The target is a Crp/Fnr family transcriptional regulator from Cyanobacteriota, possibly a single domain of it: MTVSSANVPAIAIEAIVQRIFAFRQITPLDRRLLKSAMLSANRLNEKDRCQINRVHQGIQDGLILVVE

The starting binder is a 125-residue nanobody: QVQLQESGGGLVQPGGSLRLSCAASGFTSRNAIIGWFRQAPGKEREFVAASILGLNATNYADSVKGRFTISTDNAKNTVYLQMNSLNSGDTAVYYCAATDNPFVAANLASNYNYWGQGTQVTVSS

Predicted starting complex, target first:
């Protein structure tokens, strides 16, 4: 699957987060996609903010491996 | 260029309180981690607390949980560390640090790209 970096809104934040938790890893691609989605929205809605907080907490708890 | 400046350090009696401030300038990312670290003489720099700006996520070292509170004033680009019930083990230089990558472990100093010059906190009887 090819993901265009110029059009991240076609990929919901929730789907990206679900993949991260399913594999217990966050990759450089995941980080770029999440950052791009966050920058293209003027304001994160509460659902998306909570999803990103789940990723952050997973990283701090050692549940999510940060892959370089 | 991002610059961080700590303030609010000083001399305080055991059981007392201090509030540290970290003013950020030149910072343009809304989802950065701002962290507090401390270093006592002869010891390694250690993690104290961190906050992700804009996400209201916080993390604390076990040694400070329940005594320290991190908060933010996004309008002023300032992060605060309220330190209560201070004891001699809290004596250290406190550093504010930042990274524009919110997807890293907040308790590792190596993940932070910008550092302040530090503010001294001394707890003495």
């Amino acid at each position: 699957m090819t993901v265009s970096s110029a059009n991240v809104p076609a990929i919901a934040i929730e789907a990206i987060v679900q993949r991260i938790f399913a594999f217990r890893q966050i990759t450089p691609l995941d980080r770029r996609l999440l950052k791009s989605a966050m920058l293209s929205a003027n304001r994160l809605n509460e659902k998306d903010r909570c999803q990103i907080n789940r990723v952050h907490q997973g990283i701090q708890d050692g549940l999510i491996l940060v892959v370089e | 260029q991002v610059q961080l400046q700590e303030s609010g350090g000083g001399l305080v009696q055991p059981g007392g309180s201090l509030r540290l401030s970290c003013a950020a300038s030149g910072f343009t990312s809304r989802n950065a981690i701002i962290g507090w670290f401390r270093q006592a003489p002869g010891k390694e720099r250690e993690f104290v607390a961190a906050s992700i700006l804009g996400l209201n996520a916080t993390n604390y070292a076990d040694s400070v949980k329940g005594r320290f509170t991190i908060s933010t004033d996004n309008a002023k680009n300032t992060v605060y560390l309220q330190m209560n019930s201070l004891n001699s083990g809290d004596t250290a230089v406190y550093y504010c640090a930042a990274t524009d990558n919110p997807f890293v472990a907040a308790n590792l100093a190596s993940n932070y790209n910008y550092w302040g010059q530090g503010t001294q906190v001394t707890v003495s009887s």

The site is mostly helical, comprising target residues R31, L34, K35, M38, L39, R49, I52, N53, V55, H56, Q57, I59 and Q60, plus I26 and V66 in loops. At the start, binder F103 in CDR3 sits among target I26, R31, L34, M38, I52 and V55, while the neighbouring backbone hydrogen-bonds to target H56 and Q60.

All structures and outcomes here are computed predictions; none is measured. Numbering is sequential along each chain, not an antibody scheme. Edits always refer to the binder, and each variant is compared with the reference, the best design so far.

## Variant 1: CDR1 and CDR2

R30->F, N31->Y, I52->Q and N56->P give a poorer predicted binder. It cannot be placed reliably, so its contacts are unknown. In the reference, binder R30 hydrogen-bonds to the backbone of target A41 and N42, which phenylalanine's side chain cannot do. Binder N31 and I52 rest against target M38 and H56, and may also be missed.

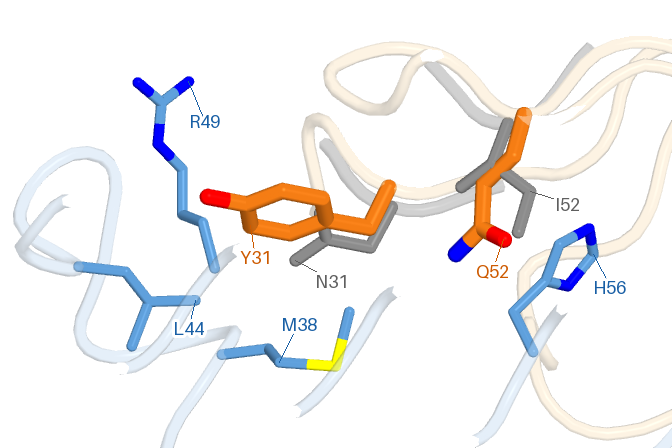
N31->Y and I52->Q near target M38, R49 and H56, with old side chains gray, new ones orange and target residues blue. Only one of the repeated predictions is pictured each time, with dashes for its possible hydrogen bonds; the description keeps to bonds found in a majority of the models.

## Variant 2: all three loops

With A32->Y, N56->G, N101->D and A105->P, predicted affinity rises sharply, and this becomes the reference. In CDR3, D101 turns a marginal contact with target R31 into a salt bridge, and P105 settles against target I59. Binder L55 and P102 also gain contact with target M38. Charge pairing and nonpolar burial plausibly share the credit; binder Y32 and G56 make no lasting contact.

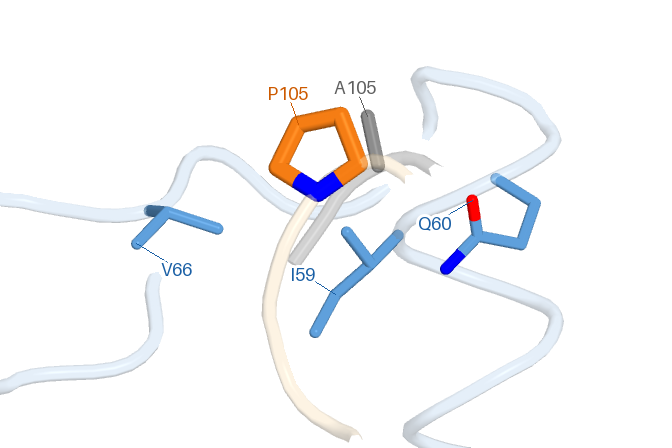
A105->P beside target I59, Q60 and V66.

## Variant 3: tryptophan at 103

The variant with I33->V, I52->R and F103->W is expected to be a much weaker binder. No dependable pose emerges. Tryptophan may be too large for the pocket around binder F103, although the other edits both alter residues touching target H56.

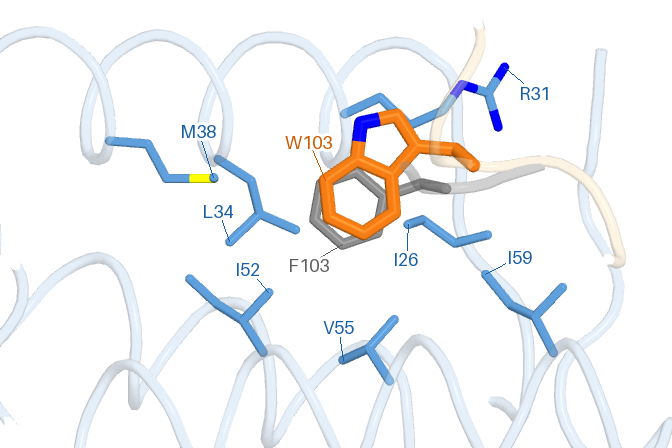
F103->W among target I26, L34, M38, I52 and V55.

## Variant 4: isoleucine at 55

I33->T, L55->I and A57->P are predicted to destabilize the complex. Binder I55 keeps leucine's nonpolar contacts but lacks its backbone hydrogen bond to target N53. T33 leaves target H56, and binder N59 loses hydrogen bonds to target H56 and Q57. Branching at 55 or proline at 57 may distort CDR2.

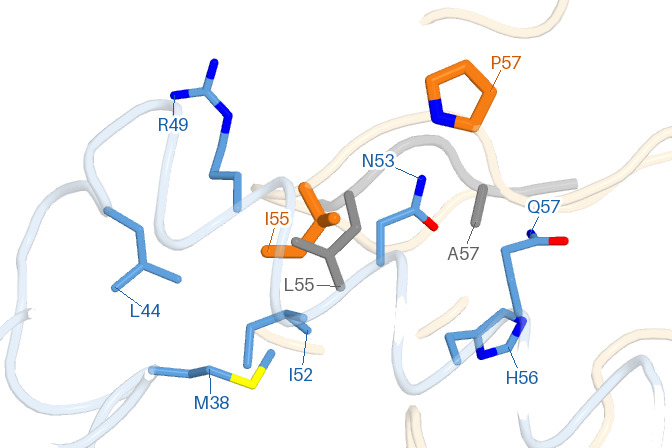
L55->I and A57->P near target R49, N53 and H56.

## Variant 5: alanine at 55

Predicted affinity falls with L55->A, T58->D and P105->V. Leucine reached target M38, R49 and N53, whereas alanine meets only target I52. V105 merely grazes target I59, which proline covered, and D58 stays peripheral. Thinner packing in both loops is a likely cause.

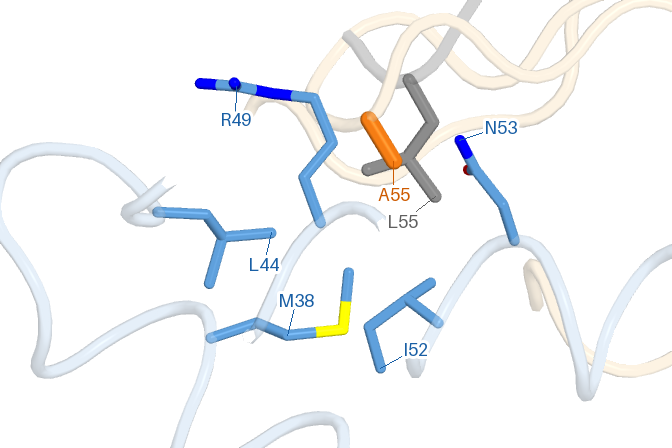
L55->A near target M38, R49, I52 and N53.

## Variant 6: tyrosine at 103

D100->L, F103->Y and P105->G make a far poorer predicted binder, whose placement is uncertain. Tyrosine would bring a hydroxyl into a largely nonpolar pocket, while glycine removes the ring that touched target I59 and probably loosens CDR3.

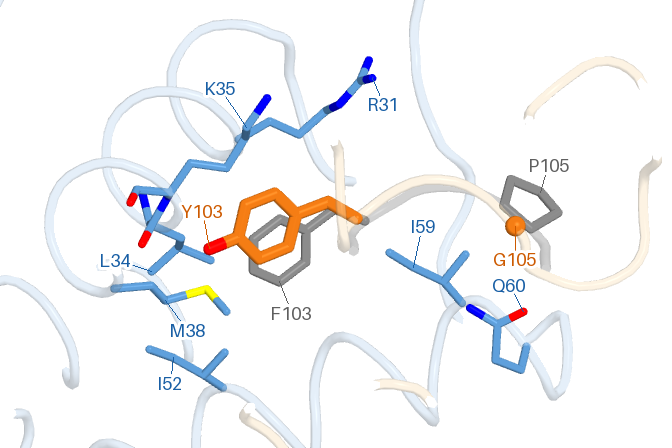
F103->Y and P105->G, overlaid on the reference pose, near target L34, M38 and I59.

## Variant 7: the middle of CDR3

D101->Y, P102->L and F103->T are predicted to destabilize the complex severely. The model finds no convincing arrangement. The edits remove the acid paired with target R31, the proline against target M38 and the pocket-filling ring, so no single loss can be blamed.

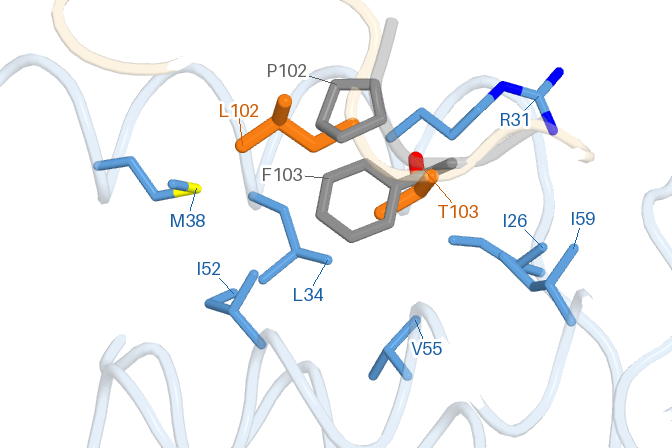
F103->T and P102->L near target R31, L34, M38 and I52.

## Variant 8: positions 55, 105 and 107

L55->R, P105->F and N107->T yield a better predicted binder, which becomes the reference. F105 extends proline's contact with target I59 to target V66. R55 trades leucine's packing for a salt bridge with target E46, though it approaches the like-charged target R49. Binder D101 switches from target R31 to K35, and T107 stays clear. The wider nonpolar contact or the new charge pair could explain the gain.

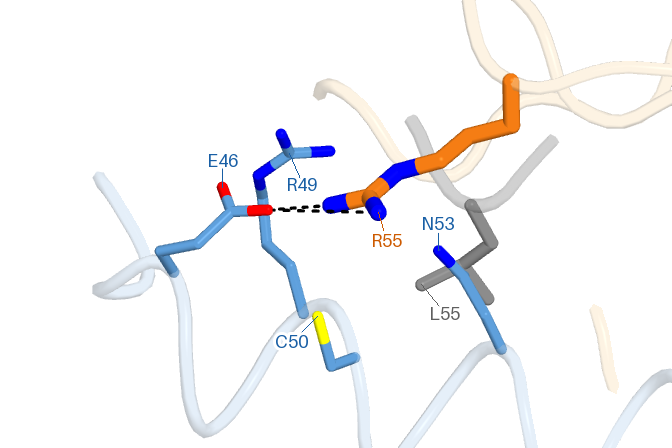
L55->R near target E46 and R49, with the old binder overlaid on the new pose.

## Variant 9: two serines and a proline

After G54->S, A57->S and F105->P, predicted affinity falls steeply. The contacts explain little: proline still touches target I59 and V66, and neither serine engages appreciably. Binder P102 does lose target I52, and proline may bury less surface than phenylalanine.

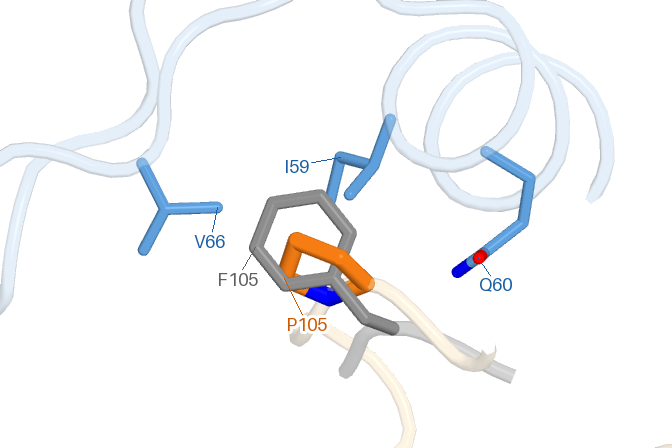
F105->P beside target I59, Q60 and V66.

## Variant 10: two glutamines and a leucine

Combining I33->Q, P102->L and A106->Q is expected to give a much weaker binder. Both glutamines hydrogen-bond to target H56, but L102 loses proline's backbone hydrogen bond to that residue and its contact with target I52. New side-chain bonds apparently fail to compensate for a disturbed CDR3.

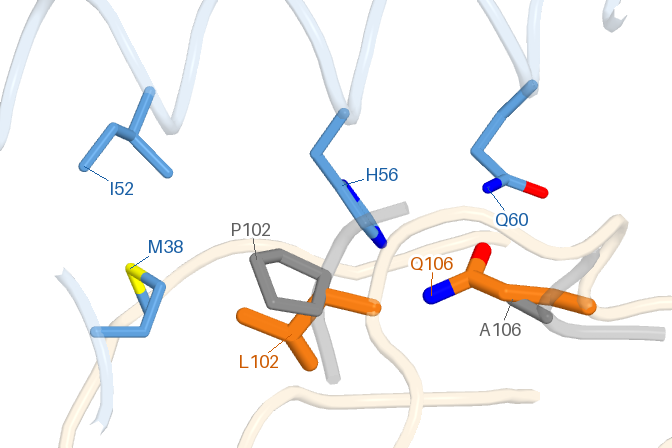
P102->L and A106->Q near target M38, H56 and Q60.

## Variant 11: positions 58, 101 and 106

T58->Y, D101->G and A106->R produce a far poorer predicted binder. Its pose is unresolved. Glycine cannot keep the salt bridge to target K35, and tyrosine may not fit where binder T58 hydrogen-bonds to target H56. Arginine adds bulk beside a backbone bond to target Q60.

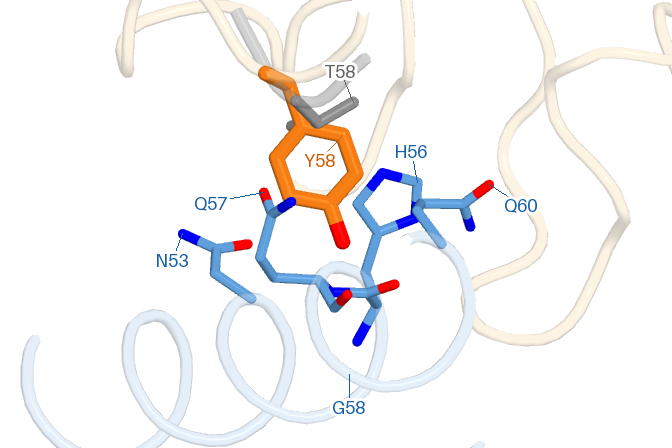
T58->Y, overlaid on the reference pose, near target H56, Q57 and Q60.

## Variant 12: CDR2 and position 105

Predicted affinity drops a long way with G54->S, R55->L, A57->N and F105->S. The binder shifts. L55 gives up the salt bridge to target E46 and meets only target M38, while N57 reaches target H56. S105 hardly reaches target I59, so losing the aromatic cover there is a plausible cost.

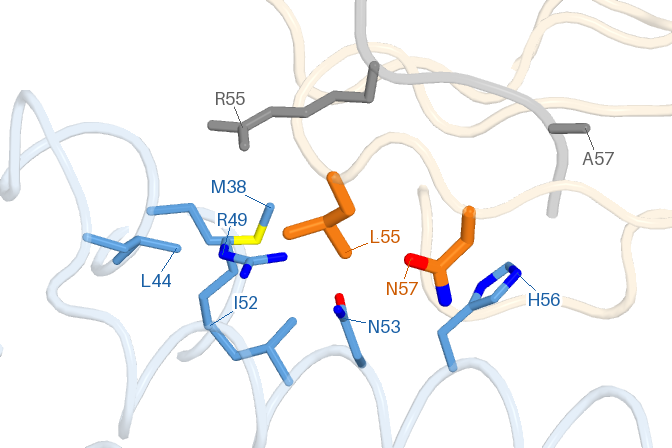
R55->L and A57->N near target M38 and H56, with the old binder overlaid on the new pose.

## Variant 13: positions 30, 33 and 101

R30->I, I33->L and D101->E are predicted to destabilize the complex greatly. No trustworthy pose remains to explain why. Removing binder R30 should relieve repulsion from target R43, and the other edits are conservative, so exact shape and reach may matter near target H56 or K35.

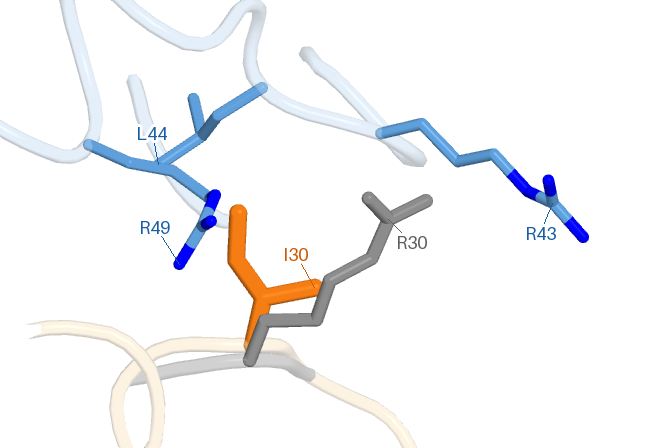
R30->I, overlaid on the reference pose, near target R43, L44 and R49.

## Variant 14: three CDR3 rings

With P102->Y, F103->S and F105->S, the nanobody is expected to be a far weaker binder. It has no well-defined placement. Small, polar serines can hardly replace phenylalanines in the pocket and over target I59, and tyrosine removes proline's backbone restraint.

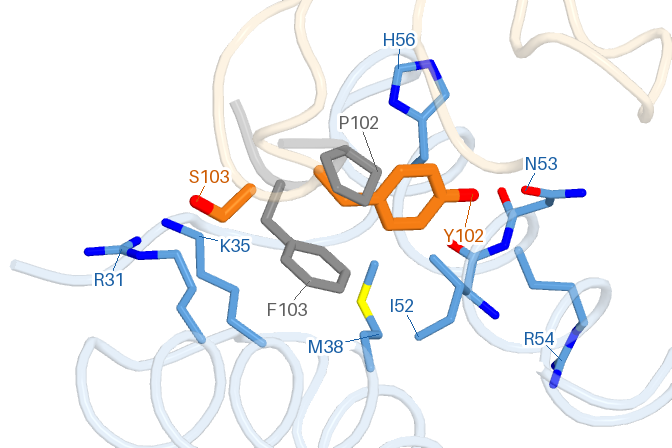
F103->S and P102->Y, overlaid on the reference pose, near target K35, M38 and I52.

## Variant 15: positions 30, 52 and 58

R30->Y, I52->M and T58->L lower predicted affinity considerably. The binder moves, with Y30 free of the target. L58 touches target Q60 instead of hydrogen-bonding to target H56 and Q57, and M52 keeps target H56 but loses target N53. Threonine's polar contacts may have helped position CDR2.

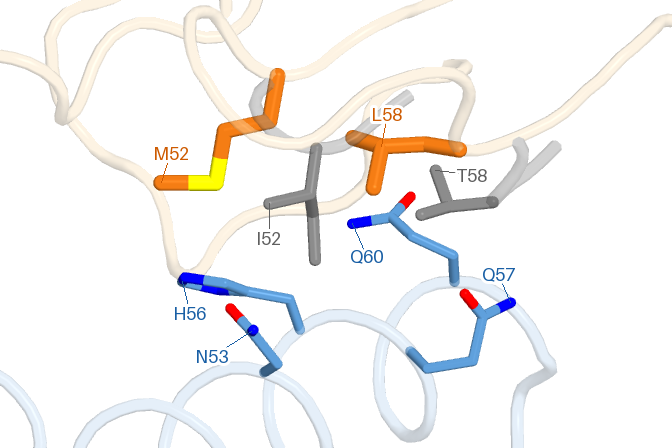
T58->L and I52->M near target N53, H56, Q57 and Q60.

## Variant 16: CDR1 and CDR2 again

N31->D, I33->L, R55->K and T58->I result in a poorer predicted binder. The pose changes, though D31 still touches target M38. Lysine lies against target N53 and H56 without arginine's salt bridge, L33 leaves target H56, and I58 loses threonine's hydrogen bonds. These losses probably outweigh the new packing.

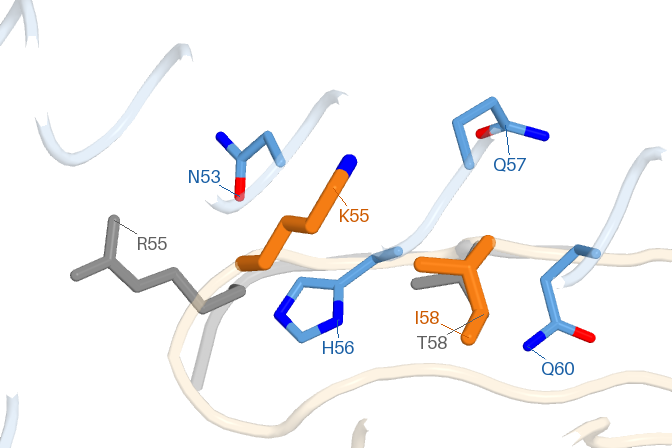
R55->K and T58->I near target N53, H56 and Q60, with the old binder overlaid on the new pose.

## Variant 17: positions 53 to 55

L53->E, G54->S and R55->L are predicted to stabilize the complex, making this the reference. In place of arginine's mixed charge contacts, leucine nestles against target M38, I52, N53 and H56, with a backbone hydrogen bond to target R49. Binder N59 regains its bond to target H56, and D101 pairs with target R31. Binder E53 makes no stable contact, and S54 only brushes the target. Variant 12 shares two of these edits, so their value evidently depends on context, perhaps on retaining F105.

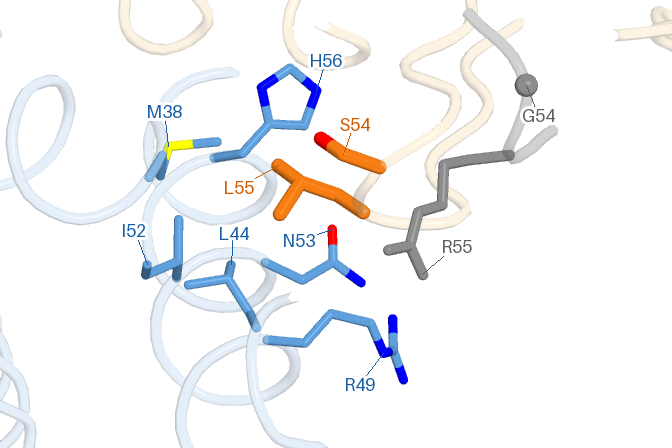
R55->L and G54->S near target M38, R49 and I52, with the old binder overlaid on the new pose.

## Variant 18: valine at 103

T58->D, F103->V and F105->L give a much poorer predicted binder. Its position on the target is unclear. Both CDR3 replacements stay hydrophobic, which suggests that size and shape also count, although the added acid in CDR2 could contribute.

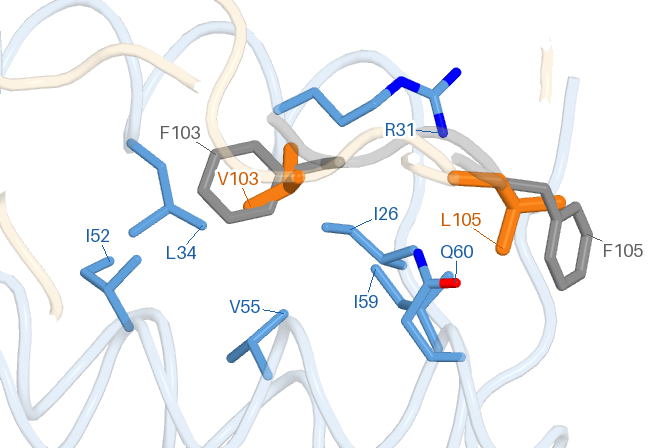
F103->V and F105->L near target I26, L34, V55 and I59.

## Variant 19: glutamate at 103

Predicted affinity plunges with A57->L, F103->E and V104->S. No credible pose is found. Burying glutamate among nonpolar side chains is probably costly even with target R31 and K35 nearby; the effects of the other edits cannot be separated.

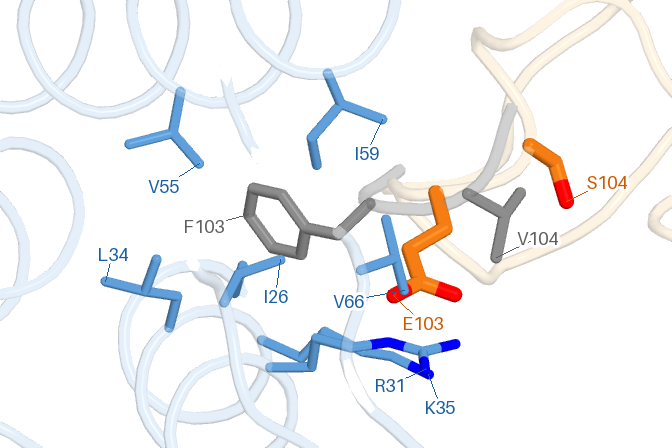
F103->E and V104->S, overlaid on the reference pose, near target I26, R31, L34 and V55.

## What the target asks of a binder

The best design is variant 17: QVQLQESGGGLVQPGGSLRLSCAASGFTSRNYIIGWFRQAPGKEREFVAASIESLGATNYADSVKGRFTISTDNAKNTVYLQMNSLNSGDTAVYYCAATDDPFVFATLASNYNYWGQGTQVTVSS

It carries A32->Y, L53->E, G54->S, N56->G, N101->D, A105->F and N107->T. It has a confidently modelled interface and is expected to be a much stronger binder than the start.

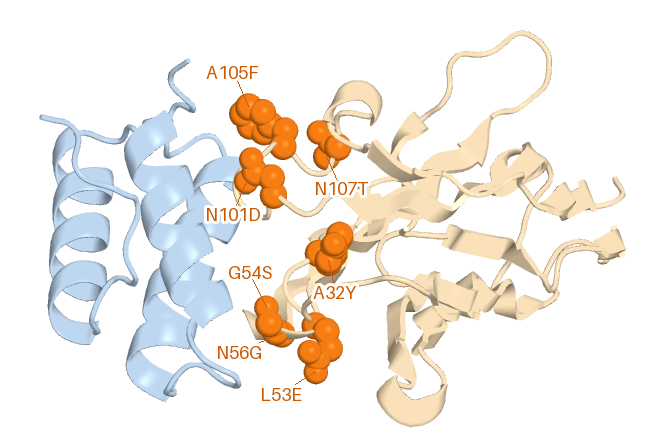
The final complex, with the target pale blue, the binder pale orange and side chains that differ from the start as orange spheres.

The predictions favor phenylalanine at binder 103, filling the pocket of target I26, L34, M38, I52, V55 and I59. Around it, they favor aspartate at 101 facing target R31 or K35, proline at 102 against target M38, and phenylalanine at 105 over target I59. The binder backbone at 102, 104 and 106 should keep its hydrogen bonds to target H56 and Q60. In CDR2, binder 55 suits a well-packed leucine, or an arginine reaching target E46, while binder I52 and N59 engage target H56.

The predictions argue against replacing binder F103 or P102, shrinking 105, or putting bulky residues at 58, though each was tried only alongside other edits. An added polar contact is not enough either: the salt bridge to target R31 also appears in several poorer predicted binders.